Interviewer: The target is a DUF4325 domain-containing protein from Bradyrhizobium.

Target sequence: MTTVIDIGRDFSRTPGGRLISDGPFSGQLFRDRTLAPALKDAVARGEKVTVVLDGPRGYLSSFLEEAFGGLVRFRVFDQKQLSGALEIVARDPFYEPYKRLALRYISEAKPSAIAAG

Starting binder: SAEEMVDRELQRIIEKVREELPDVPKEEIEKHVAAYREKFIEFAEEAGDDPEKRKELALLIYLHKQIIILLLQ

The two are predicted to dock like this:
Amino acid sequence: MTTVIDIGRDFSRTPGGRLISDGPFSGQLFRDRTLAPALKDAVARGEKVTVVLDGPRGYLSSFLEEAFGGLVRFRVFDQKQLSGALEIVARDPFYEPYKRLALRYISEAKPSAIAAG
Amino acid sequence: SAEEMVDRELQRIIEKVREELPDVPKEEIEKHVAAYREKFIEFAEEAGDDPEKRKELALLIYLHKQIIILLLQ
Repeated sequence: MTTVIDIGRDFSRTPGGRLISDGPFSGQLFRDRTLAPALKDAVARGEKVTVVLDGPRGYLSSFLEEAFGGLVRFRVFDQKQLSGALEIVARDPFYEPYKRLALRYISEAKPSAIAAG
Repeated sequence: SAEEMVDRELQRIIEKVREELPDVPKEEIEKHVAAYREKFIEFAEEAGDDPEKRKELALLIYLHKQIIILLLQ
């Protein structure tokens, strides 16, 4: 089965900045509380997670990089696993730029030597 | 008004992007900015007359300068 995460409905209509220490609804919080757990379950079952970007009033680039690039930087998943398990959806053209950046952050991310855990 | 607030912030974005990416034609920057305009006006109208929500949205709109810069590089 495909798990759907609708960020506006299931997380926040007002996503925040990069880290939990920066304020509410951060990219770190979304990754750690919602996105990574769902992806771990989906990979274990050979299933997919669909993330819907539509709904919120917008996203900061720091949110997108931490939530999506951080999956690779912290070695939660590699790009091949994410290609198979993660689908990012932007239905309204307003949200397409966020999808493009999220995918770019995933593709360009490098595992951090410090966060090798 | 909602439209006035949004247009003010979008002009600030255009000015900042032109400073940071002087080789990008102004028309290309304006095209990216114009794509956001209608939706930001909708969000500004949803915020109504609440000055705190209007201030938060204006900041969010202006911070999109970074997204536009990243996409144009």

Designer: All structures and binding effects here are predicted by computation, not measured in a laboratory.

Interviewer: What happens with K39→F in the binder's second helix and L71→V in its third?

Designer: Predicted binding is much weaker. Originally, K39 forms a salt bridge with target D92 and lies against F94, while L71 meets target P97, R100 and L101. Phenylalanine removes the charge and valine shortens the reach, but the variant has no reliable pose to show which matters.

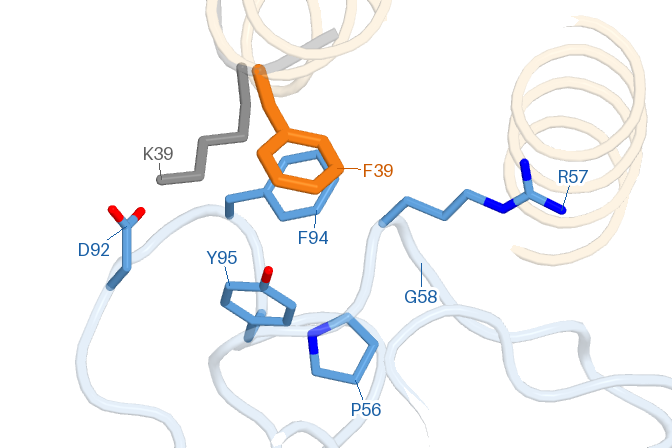
K39→F is overlaid on the earlier pose near target D92 and F94, with the old side chain gray, the new one orange and target residues blue. Throughout, dashed lines are the polar contacts of just the one model drawn; the description keeps to bonds found in a majority of the models.

Interviewer: What about F43→Y in the second helix with H64→Q in the third?

Designer: The modelled interface improves, and this becomes the parent sequence. Tyrosine keeps phenylalanine's contact with target R57 and adds a hydrogen bond to its backbone, though it leaves target F94. Glutamine preserves histidine's hydrogen bond to target Y98, with less packing. The added bond may help, but neither substitution is tested alone.

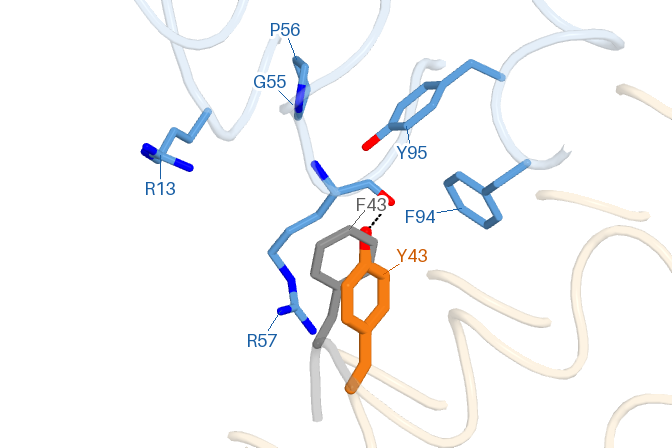
F43→Y is shown with target R57, F94 and Y95.

Interviewer: How do F40→V in the second helix and Q66→L in the third fare?

Designer: They weaken predicted binding and are dropped. Valine loses the ring's contact with target F94, and leucine finds no steady partner where glutamine grazed target S61. Binder L60 also leaves target R57. Lost aromatic packing is a plausible cause, though the substitutions aren't separated.

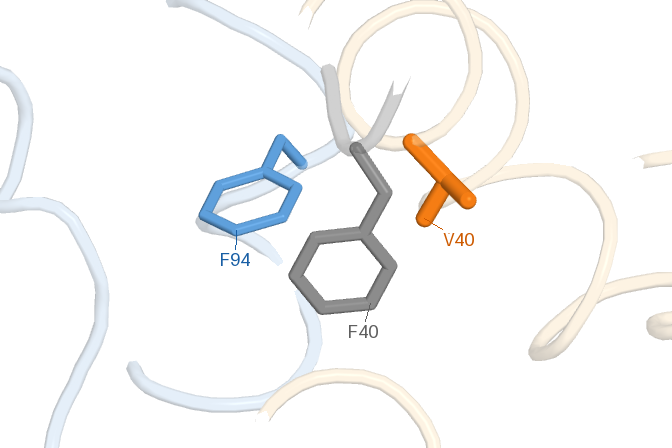
F40→V appears beside target F94.

Interviewer: And L60→D, in the binder's third helix?

Designer: The modelled interface deteriorates, so leucine stays. Aspartate trades packing against target R57 for a salt bridge with it. Arginine has a greasy stem as well as a charged tip, and pairing the charges may not repay the lost packing and the cost of shedding water.

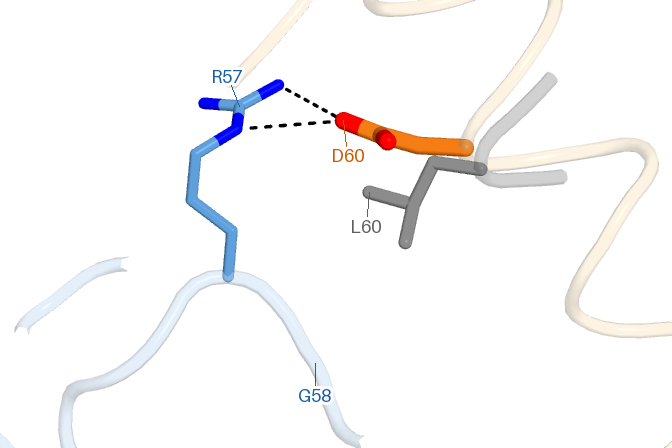
Binder L60→D is shown near target R57 and G58.

Interviewer: What comes of Y43→K with L70→Y, near the third helix's end?

Designer: Predicted binding is far weaker, and neither is kept. In the parent sequence, Y43 bonds to target R57's backbone, while L70 touches target L101 and bonds through its own backbone to target R104. Lysine might repel R57 and tyrosine might crowd its site, but the variant cannot be placed with confidence.

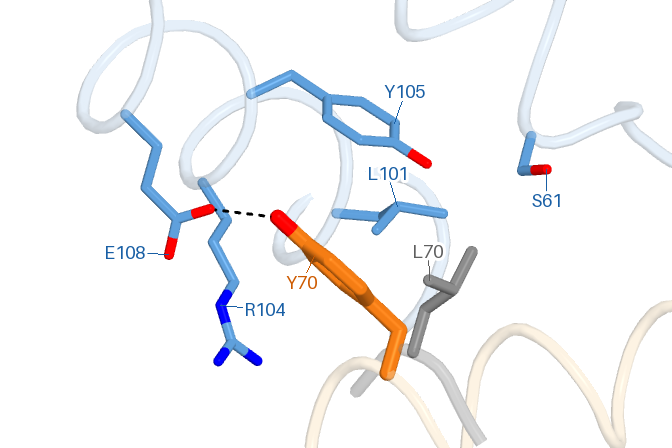
L70→Y is drawn with target L101, R104 and Y105.

Interviewer: What does Q66→N do?

Designer: It strengthens predicted binding and joins the parent sequence. Glutamine only brushes target S61, and the shorter asparagine makes no consistent contact, so the contacts don't explain the gain.

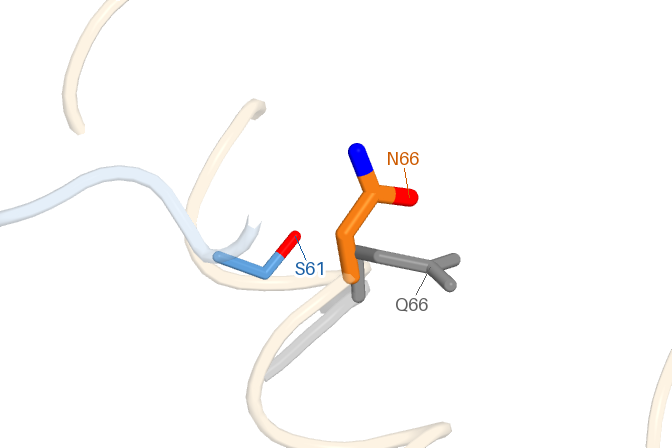
Q66→N appears near target S61.

Interviewer: How about L71→F?

Designer: The modelled interface deteriorates sharply, and L71 remains. Phenylalanine still meets target P97 and R100 but loses L101. A flat, rigid ring apparently fits this helical surface less well than branched leucine.

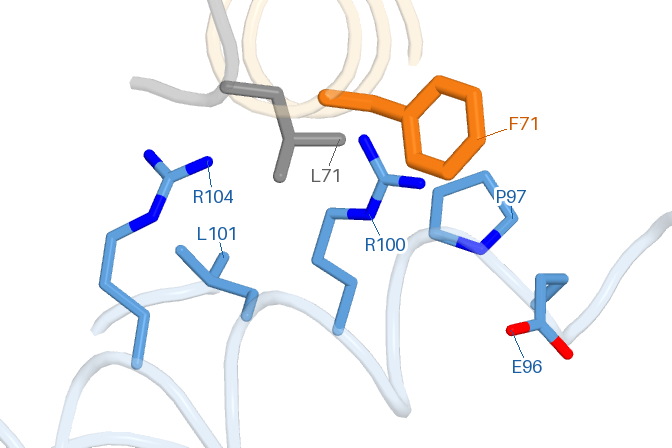
L71→F is shown with target P97, R100 and L101.

Interviewer: And L70→P?

Designer: Predicted binding is stronger, so proline is carried forward. It keeps the contact with target L101 and the backbone hydrogen bond to target R104. Elsewhere, binder Q64 gains a bond to target Y59's backbone and binder I67 reaches target P97, although binder Y43 loses its bond to target R57. Proline often disrupts helices, but this close to the end it may instead adjust how the helix sits.

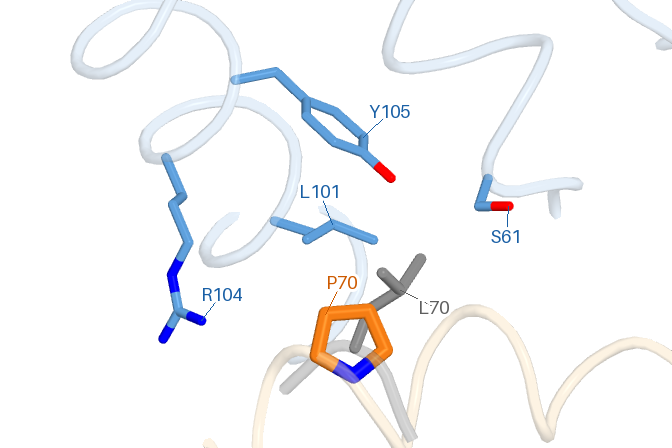
L70→P is drawn beside target L101 and R104.

Interviewer: What follows from P70→E at the same position?

Designer: Weaker predicted binding, so proline stays. Glutamate keeps the local contacts and adds target Y105, but binder I67 loses target P97. That fits the idea that proline helps by positioning its neighbours.

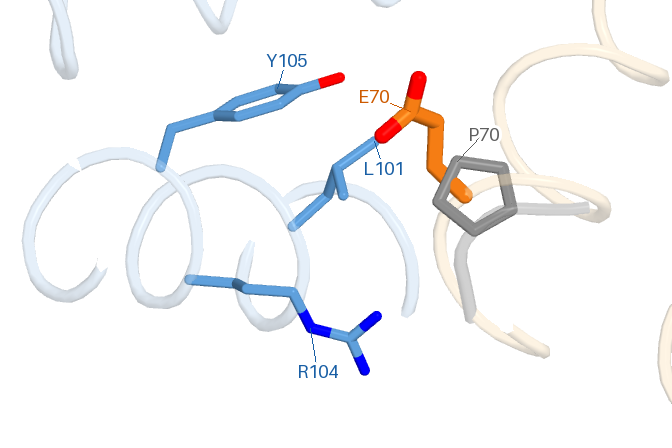
P70→E appears with target L101, R104 and Y105.

Interviewer: What is the effect of F40→D?

Designer: The modelled interface deteriorates greatly, and F40 is retained. Aspartate hardly reaches target F94, and binder Q64 loses its hold on target Y59 and Y98, even as binder Y36 gains target P97 and Y98. As with valine, a smaller side chain seems a poor replacement for the ring, and a charge beside target F94 probably adds a penalty.

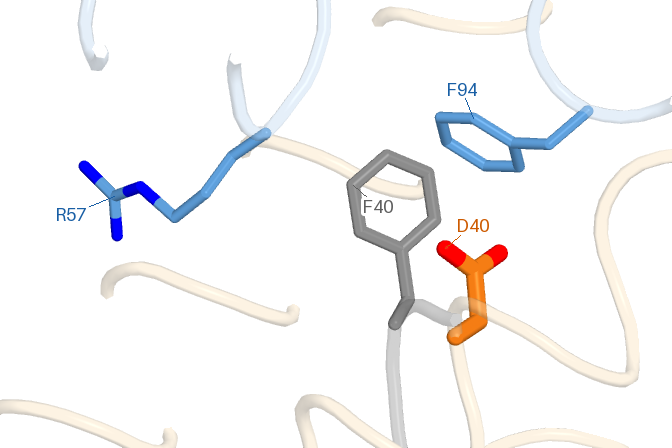
F40→D is shown near target R57 and F94.

Interviewer: Suppose K39→N comes with I67→L, in the third helix?

Designer: Predicted binding becomes much weaker, and both are discarded. Asparagine cannot reproduce lysine's salt bridge to target D92, and leucine reshapes a side chain nestled among target S61, P97, Y98 and L101. No dependable pose emerges, and this trial alone cannot divide the blame.

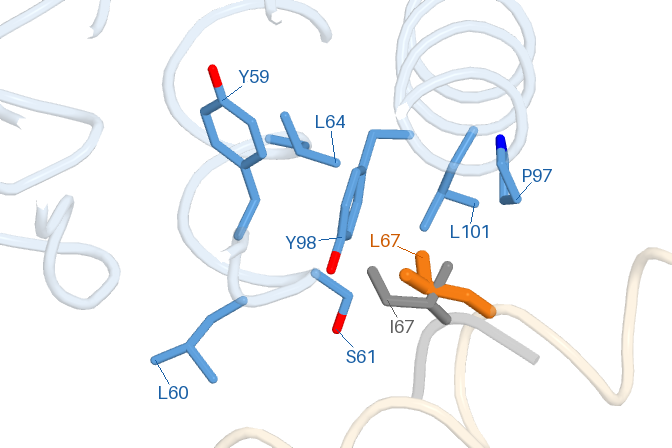
I67→L is drawn among target S61, P97, Y98 and L101.

Interviewer: How does Q64→F fare?

Designer: The modelled interface deteriorates markedly, so glutamine stays. The ring rests against target P97 and Y98 but cannot make glutamine's hydrogen bonds to target Y98 and the Y59 backbone. Binder Y36 and Y43 gain contacts without compensating, which suggests this site needs a polar partner.

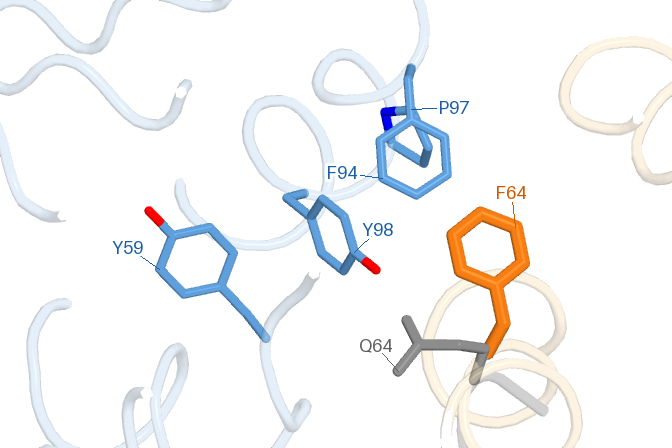
Q64→F appears with target Y59, P97 and Y98.

Interviewer: What about Y36→R in the second helix, together with N66→Q?

Designer: Predicted binding is far weaker, leaving the parent sequence unchanged. Arginine keeps tyrosine's contact with target F94 and adds hydrogen bonds to that residue's backbone and to target Y98. Binder Q64, however, loses its bond to target Y59 and its packing against Y98, so arginine may be displacing it. Binder position 66 still only skims the target, but restoring glutamine undoes an earlier gain and could contribute.

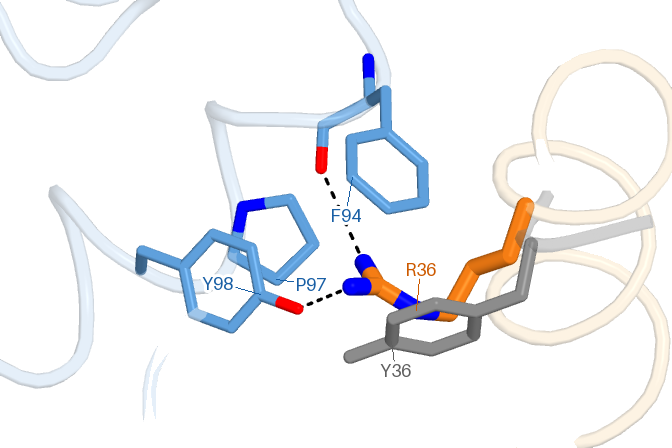
Y36→R is shown with target F94, P97 and Y98.

Interviewer: And I67→L by itself?

Designer: That alone makes predicted binding much weaker, so isoleucine remains. Leucine holds on to target S61, Y98 and L101 but loses P97. These side chains are the same size, so the branch point seems to matter. This substitution could also account for the result when it was paired with K39→N.

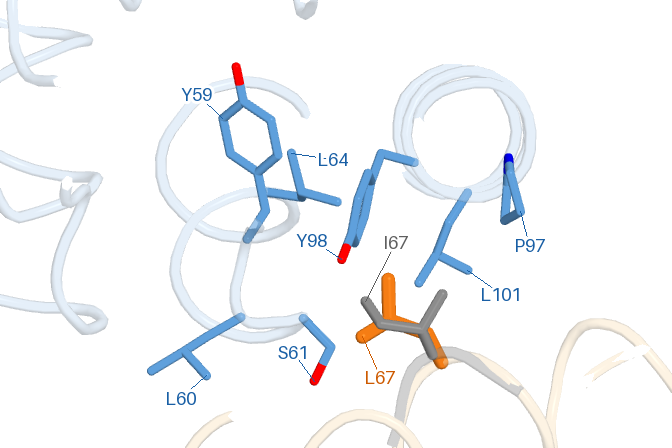
I67→L is pictured with target S61, P97, Y98 and L101.

Interviewer: What does K39→Y do?

Designer: It greatly weakens predicted binding, and lysine is kept. There is no trustworthy pose to inspect, but tyrosine, like phenylalanine and asparagine before it, lacks the charge to pair with target D92. That salt bridge is probably an anchor.

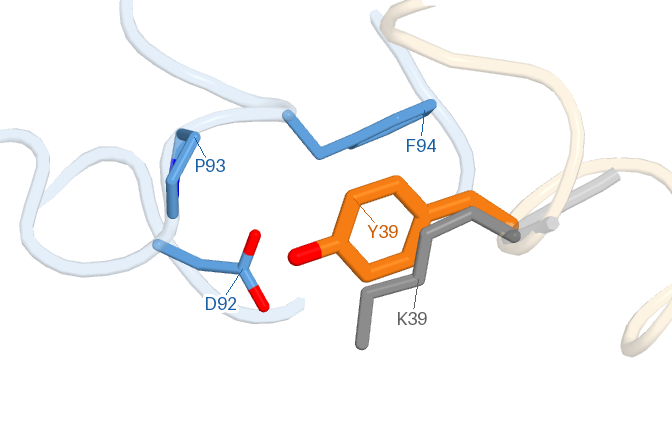
K39→Y is overlaid on the earlier pose near target D92, P93 and F94.

Interviewer: How about Y43→H with L60→K?

Designer: The modelled interface deteriorates substantially, and neither carries forward. Histidine still lies against target R57, but lysine loses leucine's contact there, perhaps through repulsion between positive charges. Binder Q64 also loses its bond to target Y59. Either substitution could contribute.

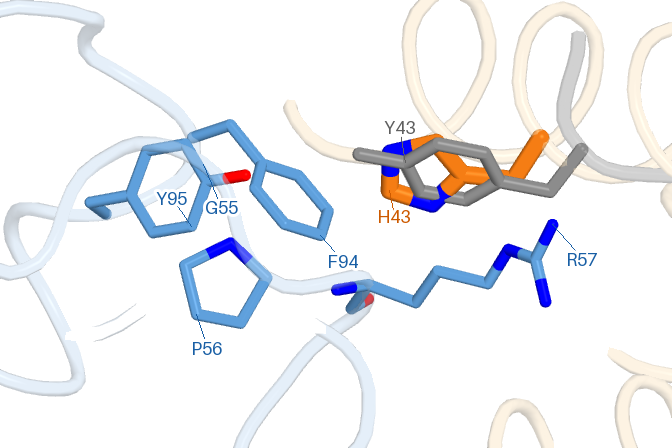
Y43→H is drawn near target P56, R57 and F94.

Interviewer: And Q64→T with Q73→N, at the binder's tail?

Designer: Predicted binding is weaker, so both are set aside. Threonine loses glutamine's hydrogen bonds to target Y59 and Y98, while the tail grazes target R104 with either amide. Threonine's short reach is the likelier cause, though it isn't isolated.

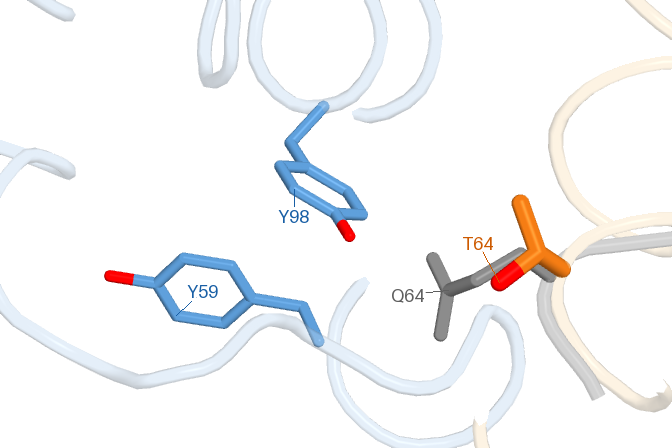
Q64→T appears beside target Y59 and Y98.

Interviewer: What happens with Y43→Q and, in the third helix, L63→Q?

Designer: The modelled interface improves, giving a new parent sequence. Q43 stays against target R57 and restores the hydrogen bond to its backbone, while Q63 keeps leucine's contact with target L60. Flexible glutamine may reach that backbone more easily than tyrosine, but the gain belongs to the pair.

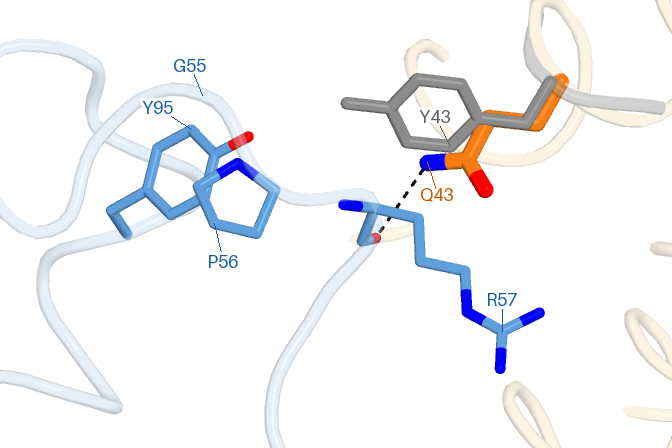
Y43→Q is shown with target P56, R57 and Y95.

Interviewer: What about A35→V in the second helix and L59→W in the third?

Designer: Predicted binding is stronger, and both are kept. Where alanine only brushed target F94, valine sits against F94 and P97. Tryptophan reaches target L60 from a position that had no steady contact. Binder Y36 also gains target P97 and Y98, and binder K39 gains target Y95. Larger hydrophobic side chains plausibly fill space at the rim, though their separate shares are unknown.

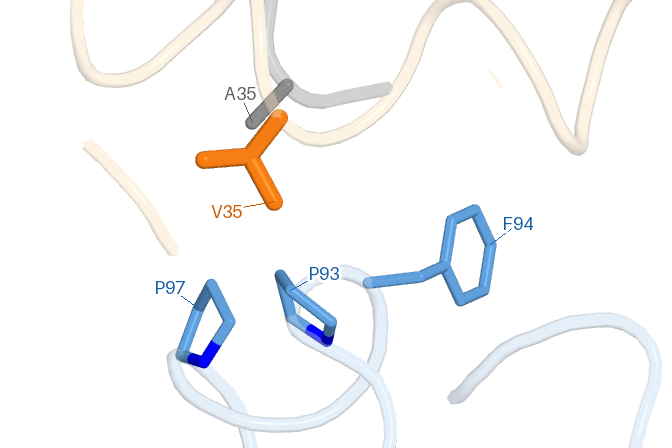
A35→V is drawn with target P93, F94 and P97.

Interviewer: Which design is best overall?

Designer: The one just described, with predicted binding far stronger than at the start. It carries A35→V, F43→Q, L59→W, L63→Q, H64→Q, Q66→N and L70→P.

Final binder: SAEEMVDRELQRIIEKVREELPDVPKEEIEKHVAVYREKFIEQAEEAGDDPEKRKELAWLIYQQKNIIIPLLQ

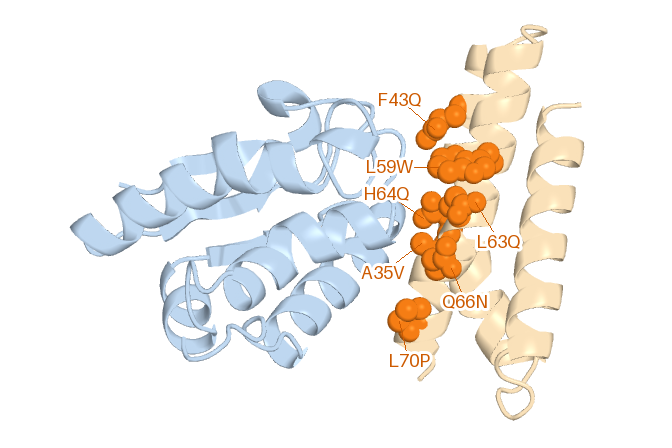
The whole final complex shows the target in pale blue and the binder in pale orange, with side chains that differ from the start as orange spheres.

Interviewer: So what does this target want from a binder?

Designer: The predictions favor closely fitted hydrophobic side chains over target F94, P97, Y98 and L101, supplied by binder V35, Y36, F40, I67 and L71. Around them, they favor a positive charge at binder 39 for target D92, and glutamines long enough to make hydrogen bonds: Q64 to target Y59 and Y98, and Q43 to target R57's backbone. Target R57 also takes packing from binder L60 and a salt bridge from binder E56, while binder W59 and Q63 cover target L60. Proline is preferred at binder 70 and, for unclear reasons, asparagine at 66. Support for binder V35, Q43, W59 and Q63 comes only from paired substitutions.

In the binder, the predictions argue against removing the charge at 39, putting charges at 40 or 60, losing the hydrogen bonds at 64, or reshaping the side chains at 67 and 71, where even a swap between hydrophobic residues is costly.